# Substitutions in an antibody Fv against an archaeal cofactor biosynthesis protein

The target is a dinitrogenase iron-molybdenum cofactor biosynthesis domain-containing protein from Archaea.

Target sequence: MSVTRVAIGTIGNKGLHDQVSEAFAKAKTFTLVNIEDNKVKDVKVVKNPAASMTHGRGPVVVQALLDHNVKVVIGSEFGPGISAMFDKHRIHRMKVKAKTPVMDVVKEFAFSFLKLCID

Starting Fv, numbered sequentially along each chain: VH: QVHLVQSGAEVKEPGSSVTVSCKASGGTFSHYGISWVRQAPGQGLEWMGGILPYFETITSAQRFQGRVTFTADESTTTVYMDLSSLRSDDTAVYYCARALDPDSDTTYTTLFGAFGSWGQGTLVTVSS VL: EIVMTQSPATLSLSSGERATLSCRASRSVGSALAWYQQKPGQAPRLLIYDASNRATGFSARFAGSGSGTEFTLTISSLQSEDSAIYYCQQYYSSDDLTFGQGTKVEIK

The two are predicted to dock like this:
């Protein structure tokens, strides 16, 4: 059984009905999706602890996602600093356009060959 | 603005199965979780499980696992609850209910969530 | 499974009085708590979601509060149409949704 926790940088707190934010580290929230055997099993929305910071977001964001056992991050833009930290912790990145509906992103990820390669 | 219309009342024998349908209109059918909640006469509410058609996600409460299944037909915007091995204490009104549309900056969001819209209920009577 | 316990079982009050209904969760559910109103012969109606957000169509007389394990529904000036059974329900996880046993509110 494959269990994958995915974090999506999101604009608000609408969960699966939300949209992808402009920049991952500046997202207002992270929408956390549990995927087991290509099925969406749970969703939760958490506030980005770094949302109001002017700098130094990377380490705060990465630690928060590690605390939630996140293995994949999905967003429109990843700065070089946070990208290096994701690589160091073996967190995979997936880029999608800002404002893409979360429902569509999650469906594509859950049923795509790319998910199988990550596991 | 979502309207949920359920199939009519049923009288069943012990050991048989029942299927209750729930037709959704007035909203995006496949993008919201549809749950089933039952209420025995004079008793409280009991969540049975549900389905989120867009992801083909099905969940059931532990006490119904093995006896209940949920399916959806997107072409007719209808979900079905099938309950098998009926016994007299399965006599209840069965409701379908749709997850609340998250429409505020404070909405707590799960797949099946708070139940914002409810069907009219379907009485299933299992003879003793 | 998170057990939801409501008190009192029955609350019998006069019109205009303040009704206070309690709901306790066996484990923290954060703010993922709803209240429903159910009148005889009707489906339940969503009254409060996320512990304190009032659903469309309910008077400001209804207020929800609490978080974690302790929640309260208050009806500030009880009206005859408020006579109903009130259920709390947690939805903290997508695979474990549970209701309290209900509190019946009746007008003397």
């Amino acid at each position: 059984m494959s269990v994958t926790r995915v974090a999506i940088g999101t604009i608000g707190n609408k969960g699966l009905h939300d949209q992808v934010s402009e920049a991952f580290a500046k997202a207002k929230t992270f929408t956390l999706v549990n995927i087991e055997d290509n099925k969406v099993k749970d969703v939760k929305v958490v506030k980005n602890p770094a949302a109001s910071m002017t700098h130094g977001r990377g380490p705060v964001v990465v630690q928060a996602l590690l605390d939630h056992n996140v293995k994949v991050v999905i967003g429109s833009e990843f700065g070089p600093g946070i990208s290096a930290m994701f690589d160091k912790h073996r967190i995979h990145r997936m880029k999608v356009k800002a404002k893409t509906p979360v429902m569509d992103v999650v469906k594509e990820f859950a049923f795509s060959f790319l998910k199988l390669c990550i596991d | 603005q979502v309207h949920l219309v359920q199939s009519g009342a049923e009288v069943k024998e012990p050991g048989s199965s029942v299927t209750v349908s729930c037709k959704a209109s007035g909203g995006t059918f496949s993008h919201y979780g549809i749950s089933w909640v039952r209420q025995a006469p004079g008793q409280g509410l009991e969540w049975m499980g549900g389905i989120l058609p867009y992801f083909e996600t099905i969940t059931s409460a532990q006490r119904f696992q093995g006896r209940v299944t949920f399916t959806a037909d997107e072409s007719t915007t209808t979900v079905y609850m099938d309950l098998s091995s009926l016994r007299s204490d399965d006599t209840a009104v069965y409701y379908c209910a749709r997850a609340l549309d998250p429409d505020s900056d404070t909405t707590y969001t799960t797949l099946f969530g708070a139940f914002g819209s409810w069907g009219q209920g379907t009485l299933v009577t299992v003879s003793s | 499974e998170i057990v939801m316990t409501q008190s009192p079982a029955t609350l019998s009050l006069s019109s205009g009085e303040r009704a206070t209904l309690s709901c306790r969760a066996s484990r923290s559910v954060g703010s993922a708590l709803a209240w429903y109103q159910q009148k005889p012969g009707q489906a339940p109606r969503l009254l409060i979601y996320d512990a304190s957000n009032r659903a469309t169509g309910f008077s400001a007389r209804f207020a929800g509060s609490g978080s974690g394990t302790e929640f309260t529904l208050t009806i500030s000036s009880l009206q005859s149409e408020d006579s109903a059974i009130y259920y709390c329900q947690q939805y903290y996880s997508s695979d474990d949704l549970t209701f309290g046993q209900g509190t019946k509110v009746e007008i003397k």

All structures and binding outcomes here are model predictions, and experiments might show otherwise.

## 1. Heavy-chain p.Thr106Ser

The complex bearing heavy-chain p.Thr106Ser is predicted to be looser than that of the starting Fv, which remains the working design. In CDR-H3, threonine only grazes target Asn13, whereas serine hydrogen-bonds to it through its own backbone. This added bond leaves the decline unexplained.

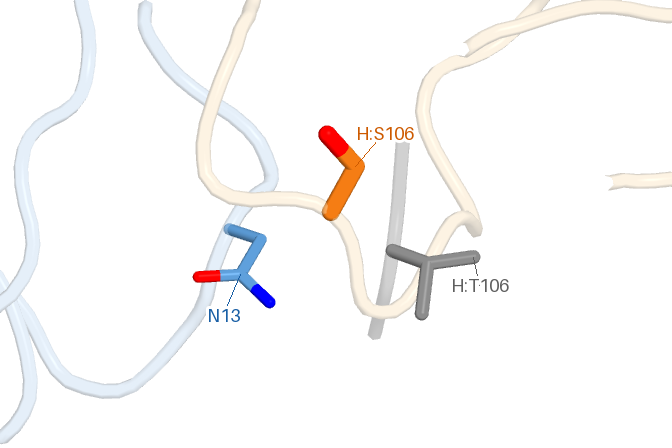
Heavy-chain p.Thr106Ser beside target Asn13, with the old side chain gray, the new one orange and the target blue. The close-ups each come from a single predicted structure, whose polar contacts are dashed; only those that persist from model to model count as bonds in the text.

## 2. Heavy-chain p.Tyr54Asp and p.Ser104Gln

In predicted binding, the heavy-chain p.Tyr54Asp and p.Ser104Gln variant falls far below the working design. Tyr54 in CDR-H2 rests against target Met103 and Lys107 and hydrogen-bonds to target Asp104, while heavy-chain Ser104 only brushes target Asn13. The variant cannot be placed reliably. Replacing the ring with a negative charge near Asp104 may be responsible, although neither substitution is isolated.

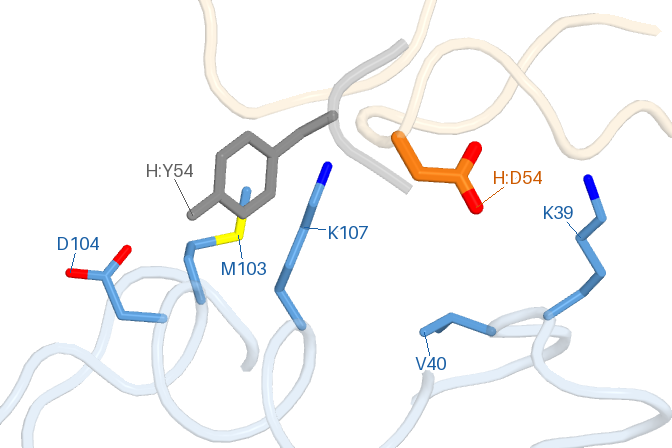
Heavy-chain p.Tyr54Asp overlaid on the earlier pose, with target Lys39, Val40, Met103, Asp104 and Lys107.

## 3. Heavy-chain p.Pro102Leu and p.Thr110Ile

With heavy-chain p.Pro102Leu and p.Thr110Ile swapped in, the Fv becomes a much weaker predicted binder. Pro102 in CDR-H3 nestles against target Lys14 and His17, but leucine only skims Asn13 and Lys14. Position 110 stays marginal to target Val43. Elsewhere, heavy-chain Leu111 loses its packing against target Lys41, and light-chain Ser94 loses a hydrogen bond to target Asp42. Proline's rigid ring may help hold the loop in a shape that fits.

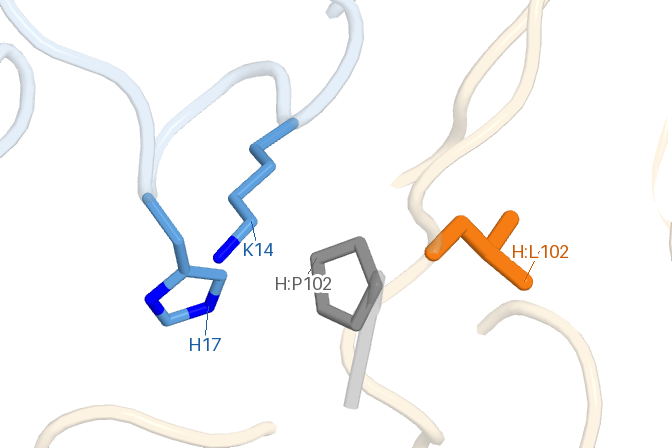
Heavy-chain p.Pro102Leu with target Lys14 and His17.

## 4. Heavy-chain p.Glu56Ile

The modelled complex with heavy-chain p.Glu56Ile is far looser than with the working design. Glu56 in CDR-H2 makes only glancing contact with target Lys39, yet the variant has no dependable binding orientation. Lost attraction between carboxylate and lysine is a possible cause, though so light a contact hardly explains the size of the effect.

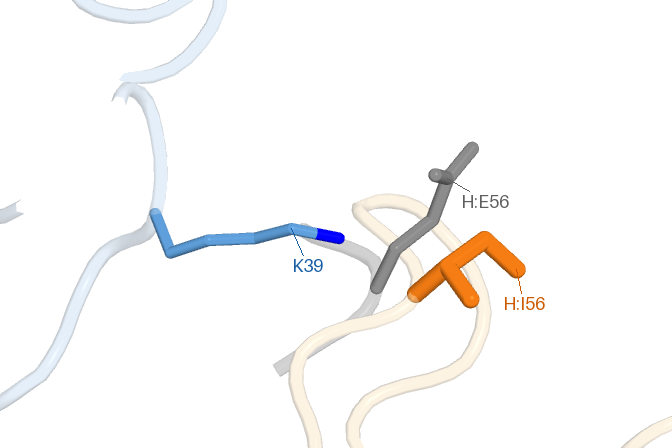
Heavy-chain p.Glu56Ile overlaid on the earlier pose, with target Lys39.

## 5. Heavy-chain p.Tyr32Val and p.Ser104Asn

The heavy-chain p.Tyr32Val and p.Ser104Asn variant greatly underperforms the working design in computed binding. Tyr32 in CDR-H1 lies against target His17, and heavy-chain Ser104 sits at the fringe near target Asn13. The new contacts are uncertain. Valine may be too short to replace the aromatic ring, but the asparagine could also contribute.

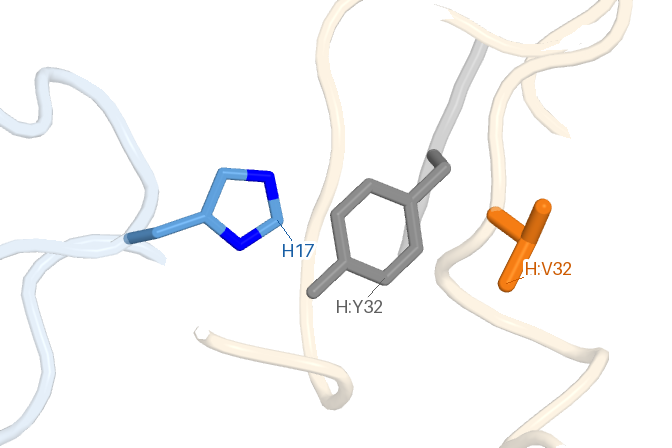
Heavy-chain p.Tyr32Val overlaid on the earlier pose, with target His17.

## 6. Heavy-chain p.Tyr54Phe and p.Pro102Glu

Introducing heavy-chain p.Tyr54Phe and p.Pro102Glu yields a much weaker predicted binder. Phenylalanine lacks the hydroxyl that bonds to target Asp104, and flexible, charged glutamate replaces the proline lying against target Lys14 and His17. No trustworthy arrangement of the complex emerges, and either change could be the cause.

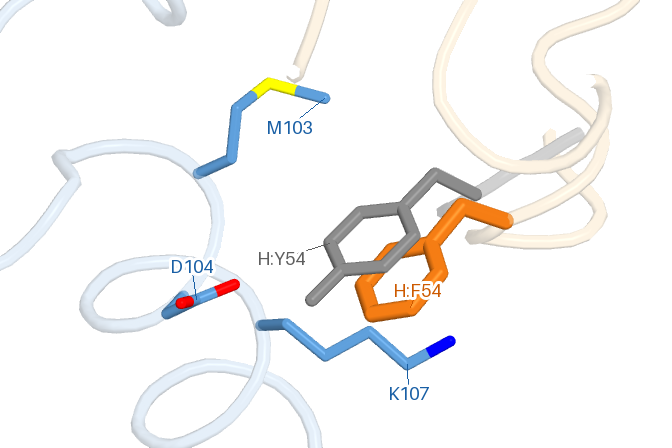
Heavy-chain p.Tyr54Phe overlaid on the earlier pose, with target Met103, Asp104 and Lys107.

## 7. Heavy-chain p.Asp105Thr

The complex bearing heavy-chain p.Asp105Thr is predicted to be tighter than that of the working design. Asp105 in CDR-H3 scarcely reaches target Asn13, and threonine makes no persistent target contact, so direct contacts do not explain the gain. Removing the charge or adding a branched side chain may favor a suitable loop shape. The substitution joins the working design.

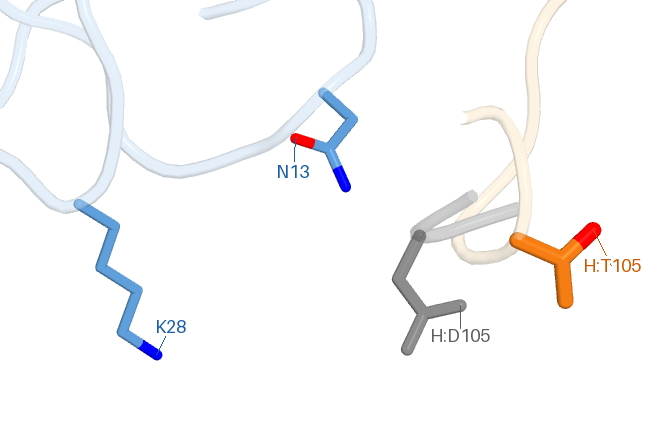
Heavy-chain p.Asp105Thr with target Asn13 and Lys28.

## 8. Heavy-chain p.Tyr54Asn and light-chain p.Ser93Tyr

Predicted binding of the variant with heavy-chain p.Tyr54Asn and light-chain p.Ser93Tyr trails the working design by a wide margin. Its placement is unresolved. Asparagine lacks the broad ring that meets target Met103 and Lys107. In CDR-L3, tyrosine adds bulk where serine lightly touches target Asp42 and Lys44. Both lost packing and crowding are plausible.

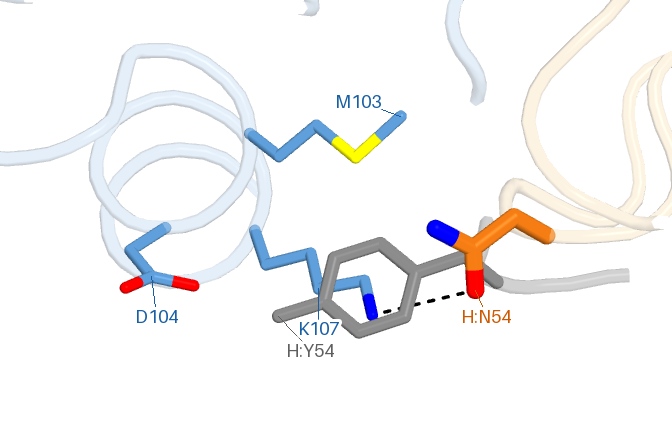
Heavy-chain p.Tyr54Asn with target Met103, Asp104 and Lys107.

## 9. Heavy-chain p.Ser104Glu

Swapping in heavy-chain p.Ser104Glu leaves a weaker predicted binder. Both residues only graze target Asn13, but light-chain Ser94 loses its backbone hydrogen bond to target Asp42. This suggests that the larger, charged side chain acts indirectly, perhaps by shifting how the Fv sits.

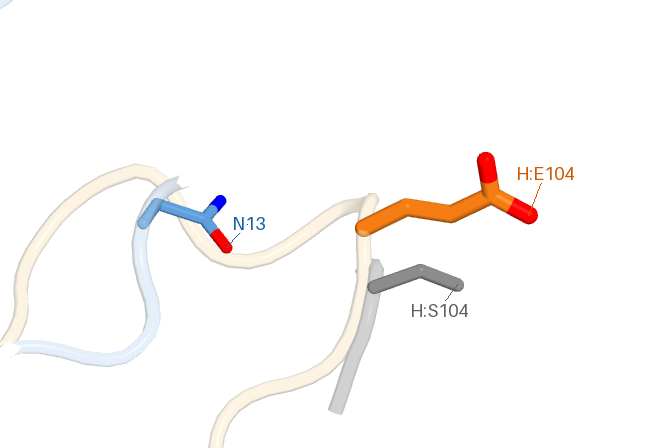
Heavy-chain p.Ser104Glu with target Asn13.

## 10. Heavy-chain p.Tyr54His and p.Thr109Trp

With heavy-chain p.Tyr54His and p.Thr109Trp, the complex is expected to be far looser than with the working design. Thr109 in CDR-H3 bonds to the backbone of target Asn13 and lies against Gly15, where tryptophan may not fit. Histidine offers target Met103 and Lys107 a smaller, more polar ring. Without a reliable structure of the variant complex, both explanations remain tentative.

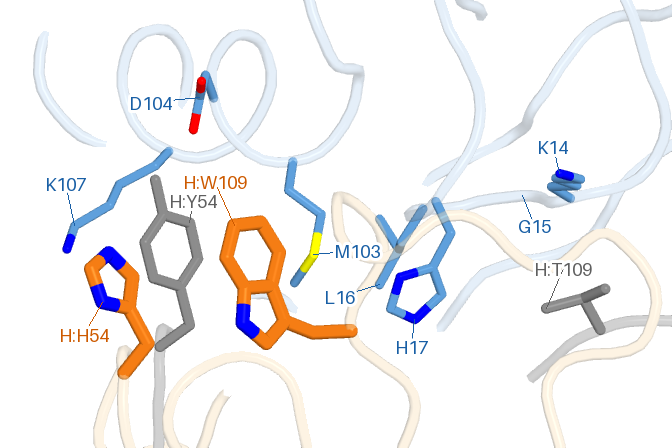
Heavy-chain p.Thr109Trp and p.Tyr54His overlaid on the earlier pose, with target Lys14 to His17, Met103, Asp104 and Lys107.

## 11. Heavy-chain p.Phe55Leu and p.Thr106Ser

The heavy-chain p.Phe55Leu and p.Thr106Ser variant outperforms the working design in predicted binding. Leucine in CDR-H2 retains phenylalanine's packing against target Leu16, Val40, Met103 and Lys107, though here not Val106, so this largely hydrophobic patch appears not to require a ring. Heavy-chain position 106 now bonds through its backbone to target Asn13 as either threonine or serine. Serine alone is unfavorable in variant 1, which hints that leucine supplies the gain, but the background has since changed. Both substitutions are carried forward.

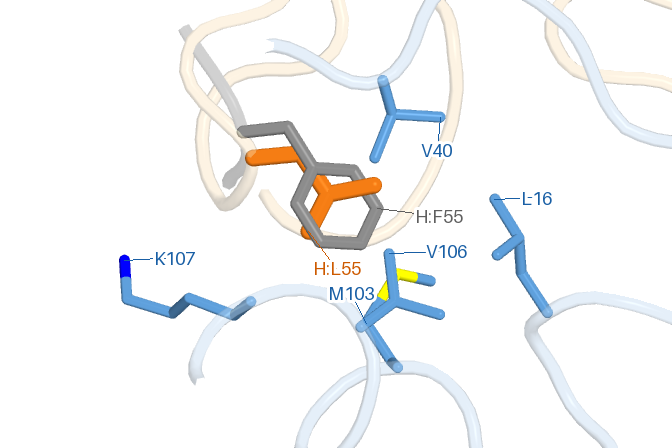
Heavy-chain p.Phe55Leu with target Leu16, Val40, Met103, Val106 and Lys107.

## 12. Heavy-chain p.Tyr54Phe and p.Pro102Leu

Given heavy-chain p.Tyr54Phe and p.Pro102Leu, the Fv ends up a far weaker modelled binder. Phenylalanine preserves the contacts with target Met103 and Lys107 but forfeits the hydrogen bond to Asp104. Leucine loses target His17 and hardly meets Lys14, while heavy-chain Thr109 no longer bonds to target Asn13. The decline echoes variant 3, which shares the leucine, although the missing hydroxyl may also matter.

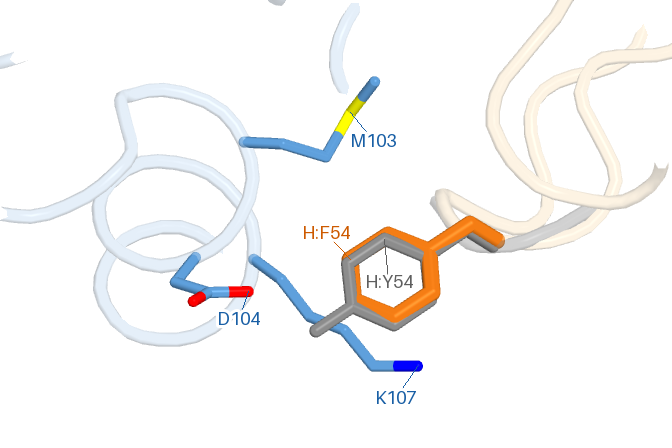
Heavy-chain p.Tyr54Phe with target Met103, Asp104 and Lys107.

## 13. Heavy-chain p.Thr109Ala and p.Leu111Ile

The complex bearing heavy-chain p.Thr109Ala and p.Leu111Ile is computed to be tighter than that of the working design. Alanine stays against target Lys14 but gives up Gly15 and the bond to Asn13. Isoleucine, also in CDR-H3, keeps target Asp42 and Val43 while releasing Val40 and Lys41. These reduced contacts do not account for the gain, which may reflect an easier fit of the loop. Both substitutions enter the working design.

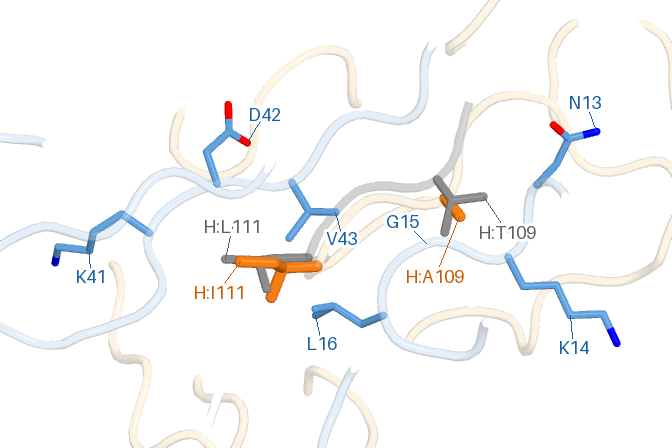
Heavy-chain p.Leu111Ile and p.Thr109Ala with target Asn13 to Leu16 and Lys41 to Val43.

## 14. Heavy-chain p.Tyr54Ala and p.Ser106Arg

The heavy-chain p.Tyr54Ala and p.Ser106Arg variant falls far short of the working design in predicted binding. Alanine retains only a faint contact with target Lys107, losing tyrosine's packing and hydrogen bonds along the helix. Arginine keeps the backbone bond to target Asn13. The contacts therefore point to the missing tyrosine, without excluding a cost from arginine.

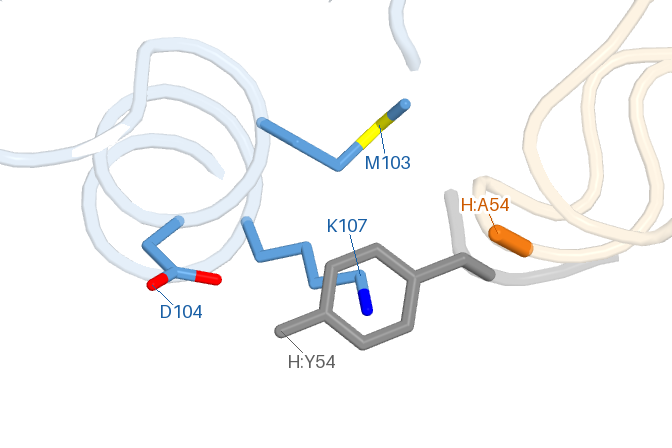
Heavy-chain p.Tyr54Ala with target Met103, Asp104 and Lys107.

## 15. Heavy-chain p.Leu55Asp and light-chain p.Ser93Asn

Adding heavy-chain p.Leu55Asp and light-chain p.Ser93Asn produces a much weaker predicted binder. In the working design, the leucine sits among target Leu16, Val40, Met103, Val106 and Lys107, whereas the serine is peripheral to Asp42 and Lys44. The variant finds no well-defined position. Burying a carboxylate in the hydrophobic patch is probably costly, although its effect is not isolated.

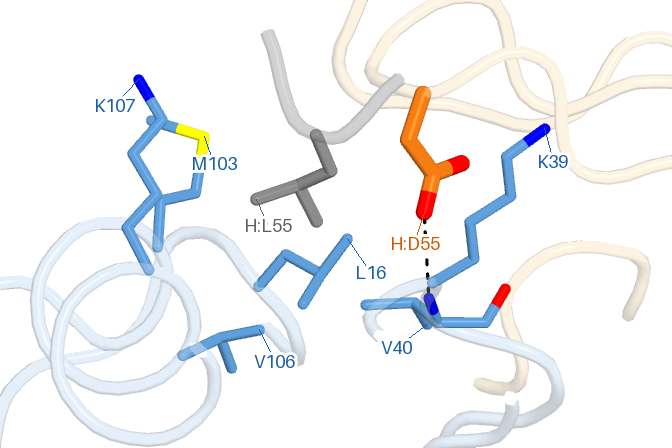
Heavy-chain p.Leu55Asp with target Leu16, Lys39, Val40, Met103, Val106 and Lys107.

## 16. Heavy-chain p.Ala109His and p.Thr110Tyr

The predicted complex with heavy-chain p.Ala109His and p.Thr110Tyr is far looser than with the working design. Histidine reaches target Gly15 as well as Lys14, while tyrosine loses threonine's slight contact with Val43. Heavy-chain Tyr108 now leans on target Lys44, and light-chain Tyr92 loses its packing and backbone bond there. Light-chain Ser94 trades a bond to target Asp42 for one to the Lys41 backbone. The bulkier pair may thus disturb the light chain's hold on the strand.

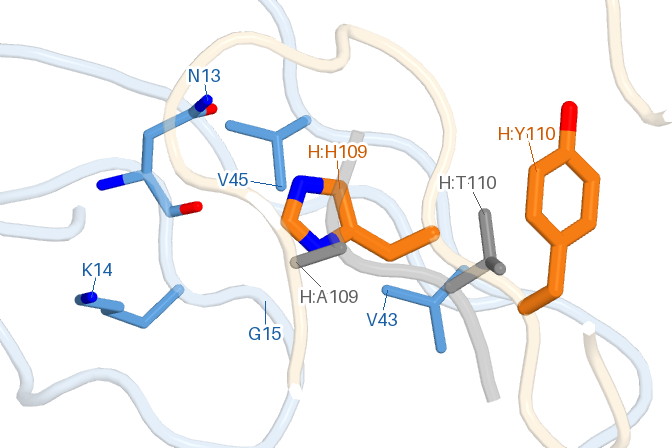
Heavy-chain p.Ala109His and p.Thr110Tyr with target Asn13, Lys14, Gly15, Val43 and Val45.

## Resulting design and target preferences

The best design carries heavy-chain p.Phe55Leu, p.Asp105Thr, p.Thr106Ser, p.Thr109Ala and p.Leu111Ile. Its predicted binding is far better than that of the starting Fv, and its interface is modelled with confidence.

Final sequence: VH: QVHLVQSGAEVKEPGSSVTVSCKASGGTFSHYGISWVRQAPGQGLEWMGGILPYLETITSAQRFQGRVTFTADESTTTVYMDLSSLRSDDTAVYYCARALDPDSTSTYATIFGAFGSWGQGTLVTVSS VL: EIVMTQSPATLSLSSGERATLSCRASRSVGSALAWYQQKPGQAPRLLIYDASNRATGFSARFAGSGSGTEFTLTISSLQSEDSAIYYCQQYYSSDDLTFGQGTKVEIK

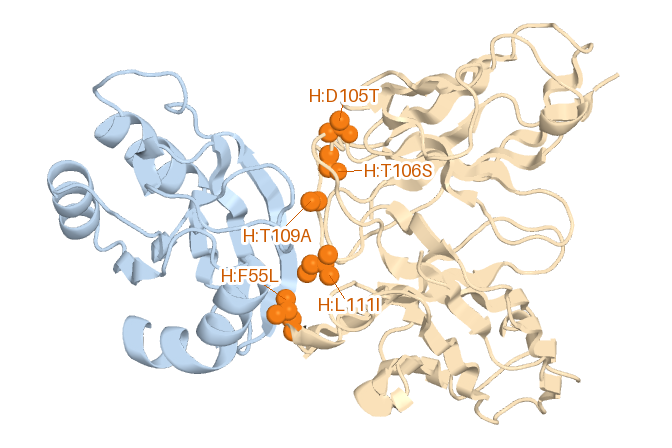
The final complex, with the target pale blue, the Fv pale orange and the side chains that differ from the start as orange spheres.

At the target helix, the predictions favor tyrosine at heavy-chain 54, with its ring against Met103 and Lys107 and its hydroxyl bonded to Asp104. Every replacement fares poorly, though always alongside another substitution. Heavy-chain 55 suits a hydrophobic residue such as leucine, and 56 suits glutamate, which in the final complex lies against target Lys39 and Phe111.

Along the target loop from Asn13 to His17, the favored heavy-chain residues are aromatic Tyr32, rigid Pro102 and small side chains at 104 and 109, with neutral threonine nearby at 105. The target strand from Asp42 to Lys44 is held by hydrophobic heavy-chain Ile111 and by hydrogen bonds from light-chain Tyr92 and Ser94.

The predictions argue against acidic residues at heavy-chain 54, 55 and 104, against replacing heavy-chain Pro102, and against bulky residues together at heavy-chain 109 and 110.